# Designing an antibody Fv against a bacterial DUF3143 domain-containing protein

Target sequence: MAALPPESTPLNQHSLPALEAWLQQLGAVRMDDTPCQWMLERSEWRALLLLEREDLKVIWHPGSLEAMVQCSLPYGLSRADVEAAIQAGP

Starting heavy and light chains, each numbered sequentially: VH: QVQLQQSGPRLVRPSQTLSLTCAISGDSISNSFYDWNWIRQSPSRGLEWLGYTFYLNSWYNDYAVSVKSRITVNPDTSRNQFTLQLNSVTPEDTALYYCARDIPILDFDYWGQGTLVTVSS VL: QSALTQPASVSGSPGQSITISCTGTSSDIGNNDFISWYQQHPDKAPKVLLYYLNKRPSGVSSRFSGSKSGNTASLTISGLQAEDQADYHCSSITSNNQTVFGGGTKLTVL

Predicted starting complex, target first:
Amino acid sequence: MAALPPESTPLNQHSLPALEAWLQQLGAVRMDDTPCQWMLERSEWRALLLLEREDLKVIWHPGSLEAMVQCSLPYGLSRADVEAAIQAGP
Amino acid sequence: QVQLQQSGPRLVRPSQTLSLTCAISGDSISNSFYDWNWIRQSPSRGLEWLGYTFYLNSWYNDYAVSVKSRITVNPDTSRNQFTLQLNSVTPEDTALYYCARDIPILDFDYWGQGTLVTVSS
Amino acid sequence: QSALTQPASVSGSPGQSITISCTGTSSDIGNNDFISWYQQHPDKAPKVLLYYLNKRPSGVSSRFSGSKSGNTASLTISGLQAEDQADYHCSSITSNNQTVFGGGTKLTVL
């Protein structure tokens, strides 16, 4: 397990390997042919995580067939805040 | 390598049921990251999404409004395949039918080879 | 009749840029970022070029770009090449989780 910066560290102060290690620890799986595209599954939703230039975009697909929900999380946010937002779900 | 292999009859009589099968290799139909779709294409109407199935703790389906009363998409986990049933077909259902895997929200990344189905007396 | 409206054909010369439009309602296009574009060569299944309005899958040329203004989404192909001659389809995911397609546009490279 790679050591990560403290969780209060903004995402824009993470190296790419640190971001990838964090997403793997969160349980996300990288899509093989798009290095910026990750999938995260929970019991009631699936989420697409897109590493974009200035933010992490999250798109939740609820298992109940309700409408998809999306948000953009700027890389200036702390890793803890971003992780909490993702885990909260739609 | 993911591959989708289609099978089923190419000629169906009006009022009968059109049935097609899509066999999956290189992935599992119960992989909750993906939706498993049927799409058809005709010269007069272009591409039409018909419906899908996916697994997330249970099986879910949704269907295009235009065919919802006549369509069923069924997963078969033991054979790693899914089927299309379209009831009460008419010549308007003549089309090239595709199965396709979808990353939800994104794109249809793998497609079957296509099956041209003709509905004719 | 397609839920999304595309021109039936467009043409351009090698090296030029062309734009293909895709027009729908505010719910299908204007207030919707779940828009994709597909390229289809003869006798082939469609292949995704863009998803989520303007994102390119790995392996798709940066010559393809997507944008939206009002209720019209646009695919722009810069530096047009002979192999770009194909049919192009737009799609969106509606507020009722339905995927709808445009009628398709035949691009001719002169």
């Amino acid at each position: 397990m790679a050591a990560l910066p403290p969780e209060s560290t903004p995402l824009n102060q993470h190296s790419l390997p640190a971001l990838e290690a964090w997403l793997q620890q969160l349980g996300a799986v990288r899509m093989d042919d798009t290095p910026c595209q990750w999938m995260l599954e929970r019991s009631e939703w699936r989420a697409l995580l897109l590493l974009e230039r200035e933010d992490l975009k999250v798109i939740w697909h609820p298992g109940s067939l309700e409408a998809m929900v999306q948000c953009s999380l700027p890389y200036g946010l702390s890793r803890a805040d971003v992780e909490a937002a993702i885990q909260a779900g739609p | 390598q993911v591959q989708l292999q289609q099978s089923g009859p190419r000629l169906v009589r009006p009022s009968q049921t059109l049935s097609l099968t899509c066999a999956i290799s290189g992935d599992s139909i119960s992989n909750s990251f993906y939706d498993w779709n049927w799409i058809r294409q005709s010269p007069s109407r272009g591409l039409e999404w018909l419906g899908y199935t996916f697994y997330l703790n249970s099986w879910y389906n949704d269907y295009a409004v235009s065919v919802k009363s006549r369509i069923t998409v069924n997963p078969d986990t033991s054979r790693n395949q899914f089927t299309l049933q379209l009831n009460s077909v008419t010549p308007e259902d003549t089309a090239l039918y595709y199965c396709a895997r979808d990353i939800p929200i994104l794109d249809f990344d793998y497609w079957g080879q296509g099956t041209l189905v003709t509905v004719s007396s | 009749q397609s839920a999304l409206t595309q021109p039936a054909s467009v043409s351009g010369s090698p090296g030029q840029s062309i734009t293909i439009s895709c027009t729908g309602t505010s719910s299908d296009i204007g207030n919707n970022d779940f828009i994709s574009w597909y390229q289809q060569h003869p006798d082939k299944a469609p292949k995704v070029l863009l998803y989520y309005l303007n994102k390119r899958p790995s392996g798709v040329s940066s010559r393809f770009s997507g944008s939206k203004s009002g209720n019209t989404a646009s695919l722009t192909i810069s530096g047009l090449q002979a192999e770009d001659q194909a049919d192009y389809h737009c799609s969106s995911i509606t507020s009722n989780n339905q995927t709808v397609f445009g009628g398709g546009t035949k691009l001719t490279v002169l």

All structures here are computed rather than measured, so read every effect on binding as a prediction.

## Design 1

Q: How do light Phe34Thr and Tyr51Trp alter recognition of the target?

A: Recognition is predicted to worsen. The smaller light Thr34 keeps target Met68 but loses target Ile59, while light Trp51 rests against target Gln37 without tyrosine's hydrogen bond. Either loss could matter, and the starting design stays.

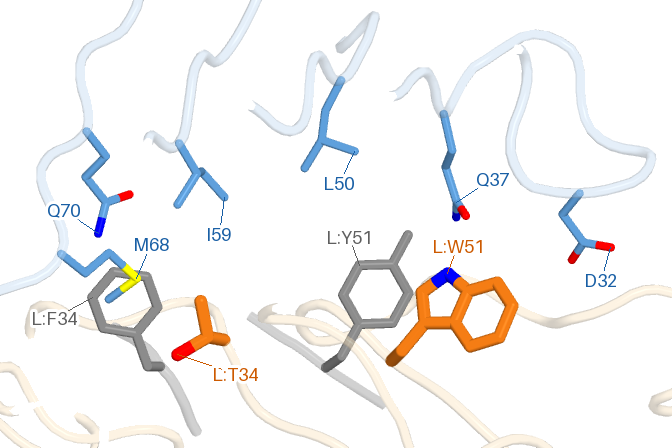
Light Phe34Thr and Tyr51Trp near target Gln37, Ile59 and Met68, with old side chains gray, new ones orange and target residues blue. Dashes in these pictures mark polar contacts in a single prediction; some don't hold up in repeat predictions, and the text doesn't count them.

## Design 2

Q: What would you anticipate for binding from heavy Asn57Ser and Asp107Lys?

A: A predicted improvement, and both are carried forward. Heavy Ser57 preserves the hydrogen bond to the backbone of target Ser43. Heavy Lys107 forms a salt bridge with target Asp32, where aspartate had no stable contact. Pairing opposite charges plausibly helps, though neither substitution is tested alone.

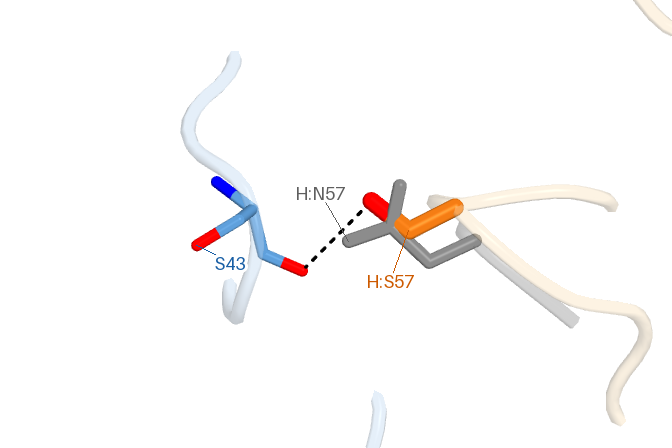
Heavy Asn57Ser beside target Ser43.

## Design 3

Q: How will heavy Tyr60Lys, Ile103Thr and Lys107Asp affect complex formation?

A: It is predicted to be essentially unaffected, so none is kept. Heavy Lys60 only grazes target Gly63, where tyrosine packed, and heavy position 103 remains marginal. The bridge to target Asp32 disappears, which suggests that it is dispensable or that something offsets its loss.

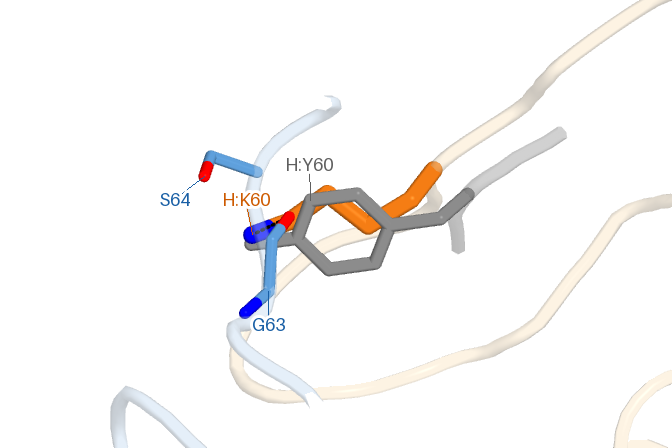
Heavy Tyr60Lys beside target Gly63 and Ser64.

## Design 4

Q: Would heavy Phe54Thr with Ile105Met make a stronger or weaker candidate?

A: Much weaker, by prediction. Heavy Phe54 lies against target Arg46, His61 and Gly63, whereas threonine offers only a hydrogen bond to that arginine. Heavy Met105 keeps isoleucine's partners and adds target His61, so the missing ring is the likelier cause.

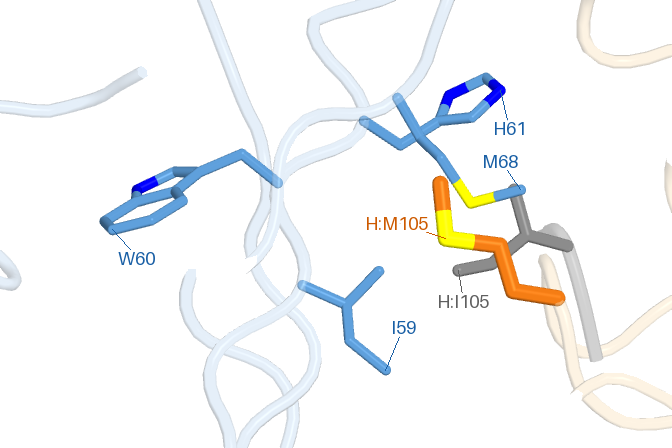
Heavy Ile105Met among target Ile59, His61 and Met68.

## Design 5

Q: How do heavy Leu56Tyr, heavy Pro104His and light Lys55Tyr change recognition?

A: Modelled recognition worsens. All three new residues make hydrogen bonds: heavy Tyr56 to the target backbone at Arg42 and Trp45, heavy His104 to target Arg46, and light Tyr55 to target Glu52. However, the salt bridges from heavy Asp35 to target Arg46 and from light Lys55 to target Glu52 vanish, which may outweigh these gains.

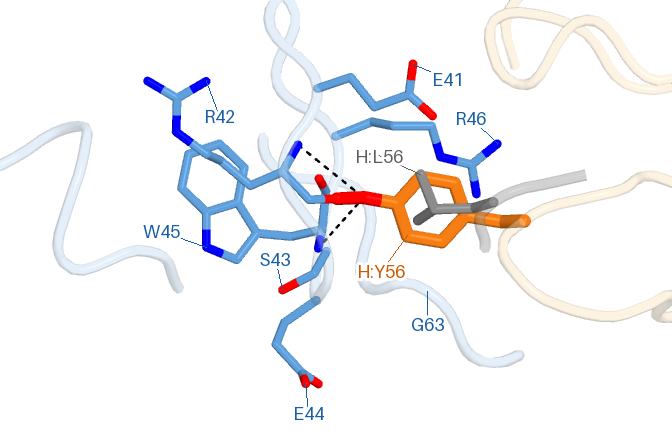
Heavy Leu56Tyr with target Glu41 through Arg46 and Gly63.

## Design 6

Q: If you tried heavy Leu56Phe and Ser57Lys, what would you expect?

A: A decline in predicted binding. Heavy Phe56 retains leucine's partners and reaches target Gly63, but heavy Lys57 touches target Ser43 without serine's hydrogen bond. Heavy Phe54 also loses target Gly63, as in design 5, hinting that a ring at heavy position 56 crowds its neighbour.

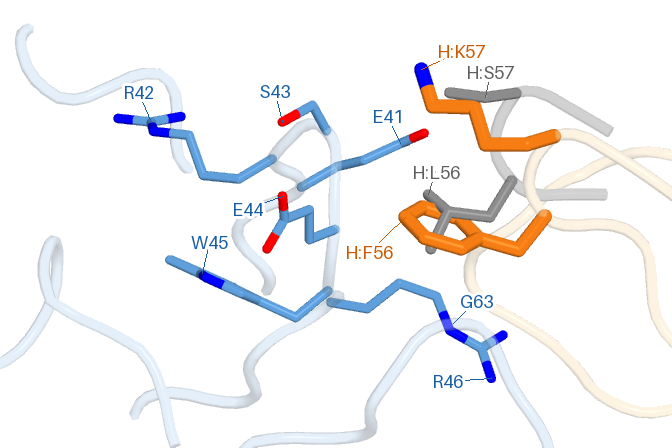
Heavy Leu56Phe and Ser57Lys near target Ser43, Arg46 and Gly63.

## Design 7

Q: What do you predict for complex formation with heavy Ser57Leu and light Phe34Leu?

A: It is predicted to be strongly disfavoured. The binder cannot be placed reliably, so there are no new contacts to explain the result. The substitutions remove a hydroxyl that bonded to target Ser43 and a ring that covered target Ile59 and Met68.

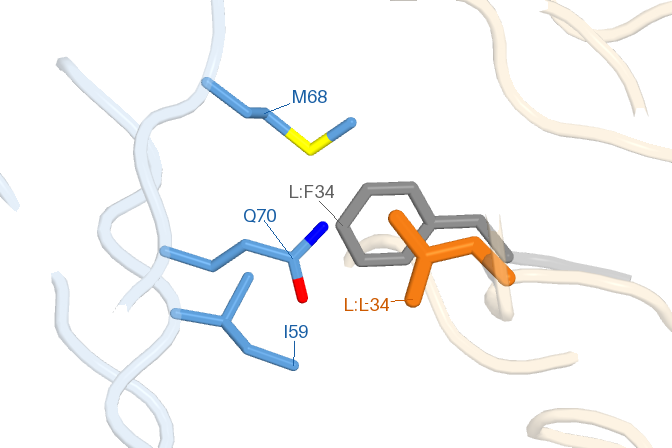
Light Phe34Leu with target Ile59, Met68 and Gln70.

## Design 8

Q: Is a variant with heavy Leu106Gln and light Phe34Asn a stronger or weaker candidate?

A: It is expected to be far weaker. Heavy Gln106 gives up leucine's contact with target Leu48, and light Asn34 loses target Ile59 and only brushes Met68. Polar amides probably suit this hydrophobic surface poorly.

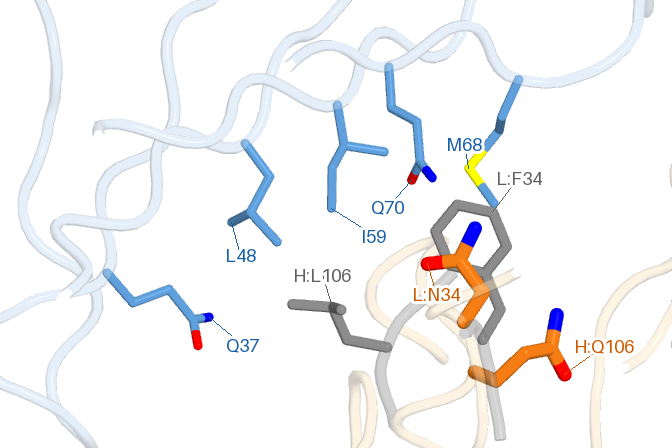
Heavy Leu106Gln and light Phe34Asn near target Leu48, Ile59 and Met68.

## Design 9

Q: What do heavy Tyr34Asp and Phe54Tyr do to recognition?

A: Predicted recognition worsens. Heavy Tyr54 still lies against target Arg46 and His61, and hydrogen bonds to the backbone of target Gly63. Heavy Asp34 loses tyrosine's contact with target Met31, as does neighbouring heavy Phe33. Uncovering that methionine may contribute, alongside a lost bridge to target Asp32.

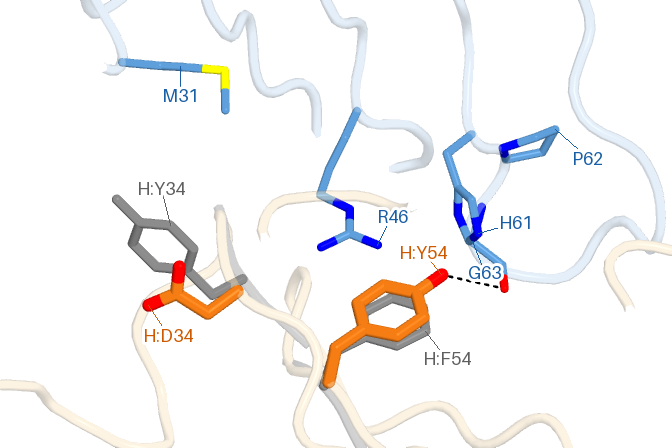
Heavy Tyr34Asp and Phe54Tyr with target Met31, Arg46, His61 and Gly63.

## Design 10

Q: What outcome would you anticipate from heavy Phe33Leu and Asp35Val?

A: A steep decline in computed binding, with no trustworthy arrangement of the complex. Beforehand, heavy Phe33 covers target Val29, Met31 and Met39, and heavy Asp35 pairs with target Arg46. Leucine offers less surface and valine no charge, so either could be responsible.

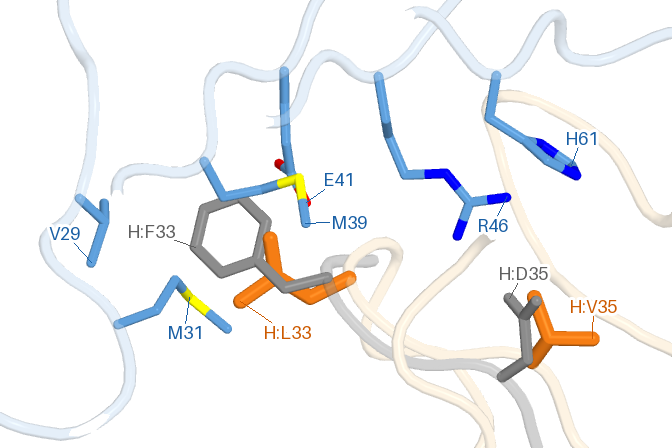
Heavy Phe33Leu and Asp35Val with target Val29, Met31, Met39 and Arg46.

## Design 11

Q: How will complex formation respond to heavy Phe54Glu, light Tyr52Val and light Ile93Tyr?

A: It is predicted to be heavily disfavoured. Heavy Glu54 trades the ring's packing for a salt bridge to target Arg46. Light Val52 keeps target Ile59 but loses Leu50, Lys57 and the hydrogen bond to Gln70, while light position 93 still touches target Met68. A new charge pair apparently cannot make up for the lost rings.

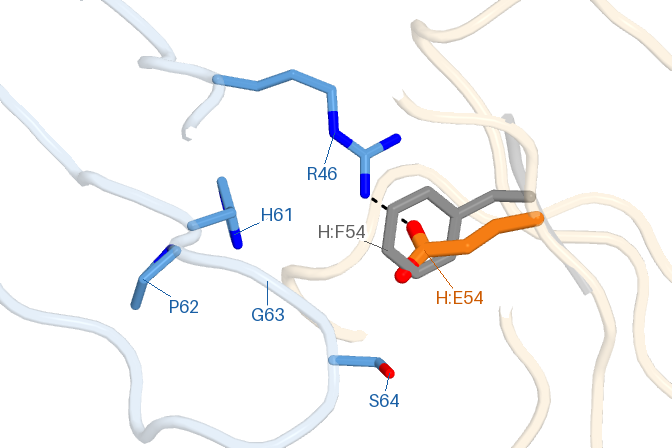
Heavy Phe54Glu beside target Arg46, His61 and Gly63.

## Design 12

Q: Would heavy Phe54Trp, heavy Leu106Asn and light Asn97Leu strengthen or weaken the candidate?

A: Neither; predicted binding is about equal, and design 2 remains the best design so far. Heavy Trp54 keeps phenylalanine's partners and adds target Pro62. Heavy Asn106 releases target Leu48, which heavy Ile105 picks up. Light Leu97 swaps hydrogen bonds to the target backbone for packing against target Leu65, Ala67 and Met68. Gains and losses may cancel.

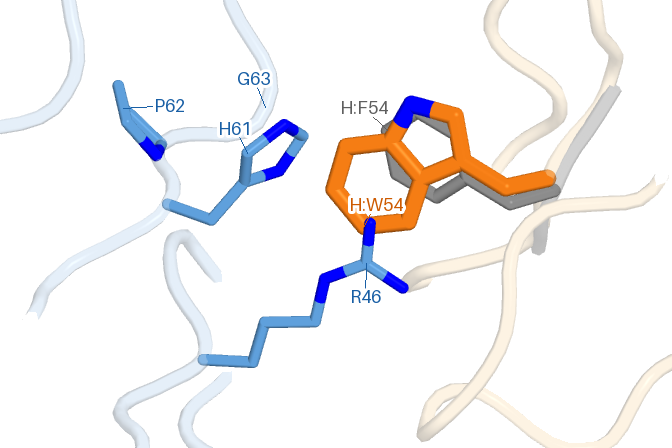
Heavy Phe54Trp beside target Arg46, His61, Pro62 and Gly63.

## Design 13

Q: How do heavy Asp35Gln and Tyr60Leu alter recognition?

A: It worsens in the model. Heavy Gln35 reduces the salt bridge with target Arg46 to a hydrogen bond, while heavy Leu60 still meets target Gly63. The missing charge is a reasonable suspect, although the bridge from light Lys55 to target Glu52 also goes.

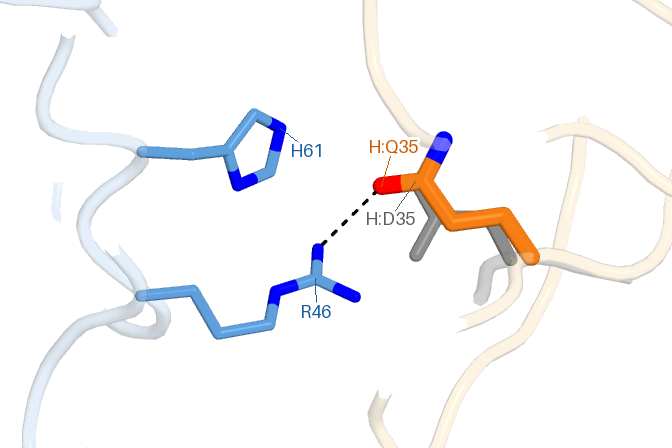
Heavy Asp35Gln with target Arg46 and His61.

## Design 14

Q: If you tried heavy Tyr60His and Pro104Ile, what would happen to binding?

A: An improvement is predicted, and both join the best design so far. Heavy Ile104 keeps proline's contacts with target Arg46 and His61 and extends to Met39 and Leu48, natural partners for a branched hydrophobic side chain. Heavy His60 adds a hydrogen bond to the backbone of target Gly63. Either or both may help.

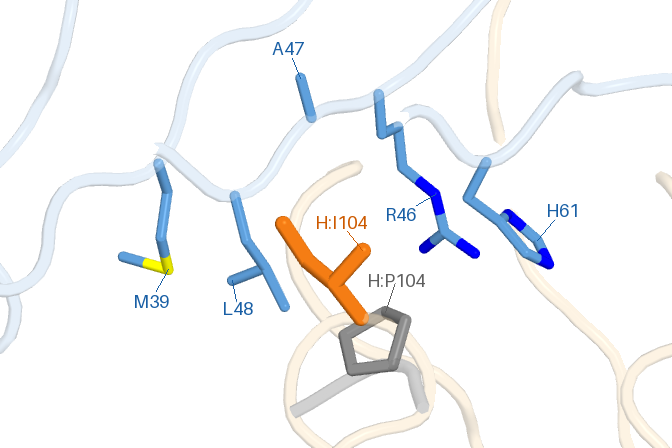
Heavy Pro104Ile among target Met39, Arg46, Leu48 and His61.

## Design 15

Q: What is your prediction for complex formation with heavy Asp35Trp, heavy Phe54Tyr and light Pro57Asn?

A: It is computed to be strongly disfavoured, so design 14 stands. Heavy Trp35 touches target His61 but forfeits the bridge to Arg46, and heavy Tyr54 loses target His61 and Gly63. Light position 57 had little contact to lose. Burying a bulky ring where a charge pair sat may disturb the site.

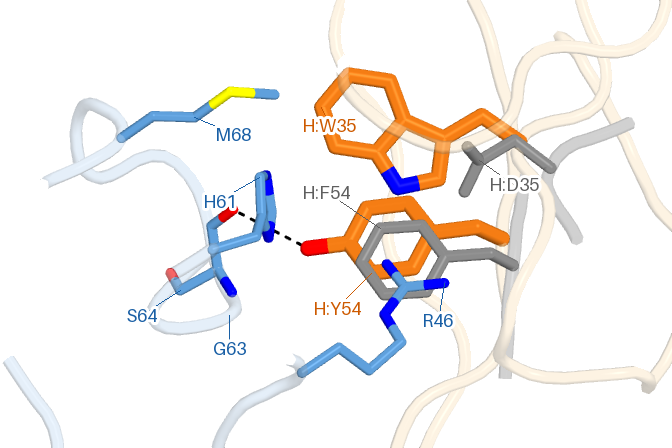
Heavy Asp35Trp and Phe54Tyr near target Arg46, His61 and Gly63.

## Design 16

Q: Would heavy Tyr34Arg, light Lys55Tyr and light Thr99Trp give a stronger or weaker candidate?

A: Stronger, the prediction suggests, and all three are kept. Light Tyr55 replaces the salt bridge to target Glu52 with a hydrogen bond and lays its ring against target Gln37 and Leu50. Heavy position 34, previously just grazing target Arg46, now makes a backbone hydrogen bond with it. Light position 99 has no stable target contact either way. The added packing may help, but light Lys55Tyr also appears in the weaker design 5 and is never tested alone.

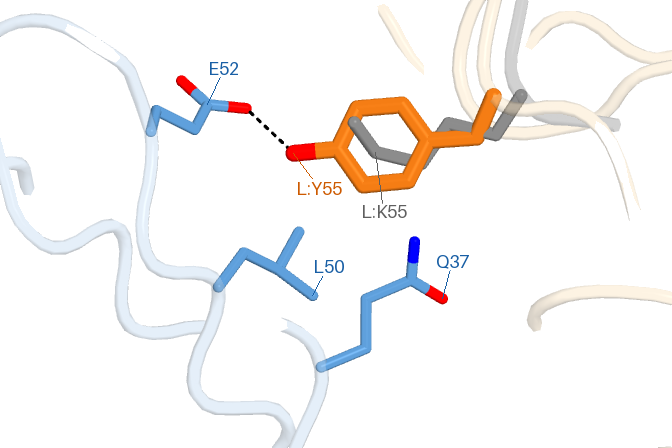
Light Lys55Tyr with target Gln37, Leu50 and Glu52.

## What this target wants

Design 16 is the overall best, predicted to bind far better than the start and with a confidently modelled interface. It carries heavy Tyr34Arg, Asn57Ser, Tyr60His, Pro104Ile and Asp107Lys, plus light Lys55Tyr and Thr99Trp.

Final sequences: VH: QVQLQQSGPRLVRPSQTLSLTCAISGDSISNSFRDWNWIRQSPSRGLEWLGYTFYLSSWHNDYAVSVKSRITVNPDTSRNQFTLQLNSVTPEDTALYYCARDIIILKFDYWGQGTLVTVSS VL: QSALTQPASVSGSPGQSITISCTGTSSDIGNNDFISWYQQHPDKAPKVLLYYLNYRPSGVSSRFSGSKSGNTASLTISGLQAEDQADYHCSSITSNNQWVFGGGTKLTVL

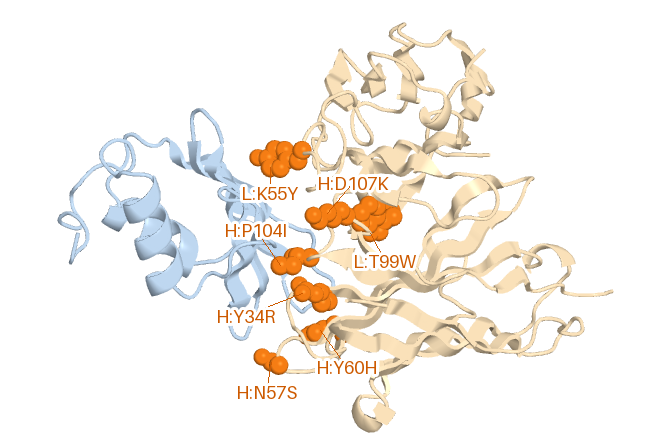
The final complex, with the target pale blue, the binder pale orange and side chains that differ from the start as orange spheres.

Because substitutions always come in groups, each preference is an inference. Around target Arg46, the predictions favour a negative charge at heavy 35, phenylalanine or perhaps tryptophan at heavy 54, leucine at heavy 56 and isoleucine at heavy 104. Heavy Ser57 and His60 supply hydrogen bonds to the target's loop backbones.

Across the target's hydrophobic patches, they favour aromatic rings at heavy 33 and light 34, 52 and possibly 55. The case for heavy Lys107 is less clear: its salt bridge is absent from the final model, where heavy Asp109 sits near the like-charged target Asp32.

The predictions argue against removing the charge of heavy Asp35, shrinking the rings at heavy 54 or light 34, and placing aromatics at heavy 56 or long side chains at heavy 57.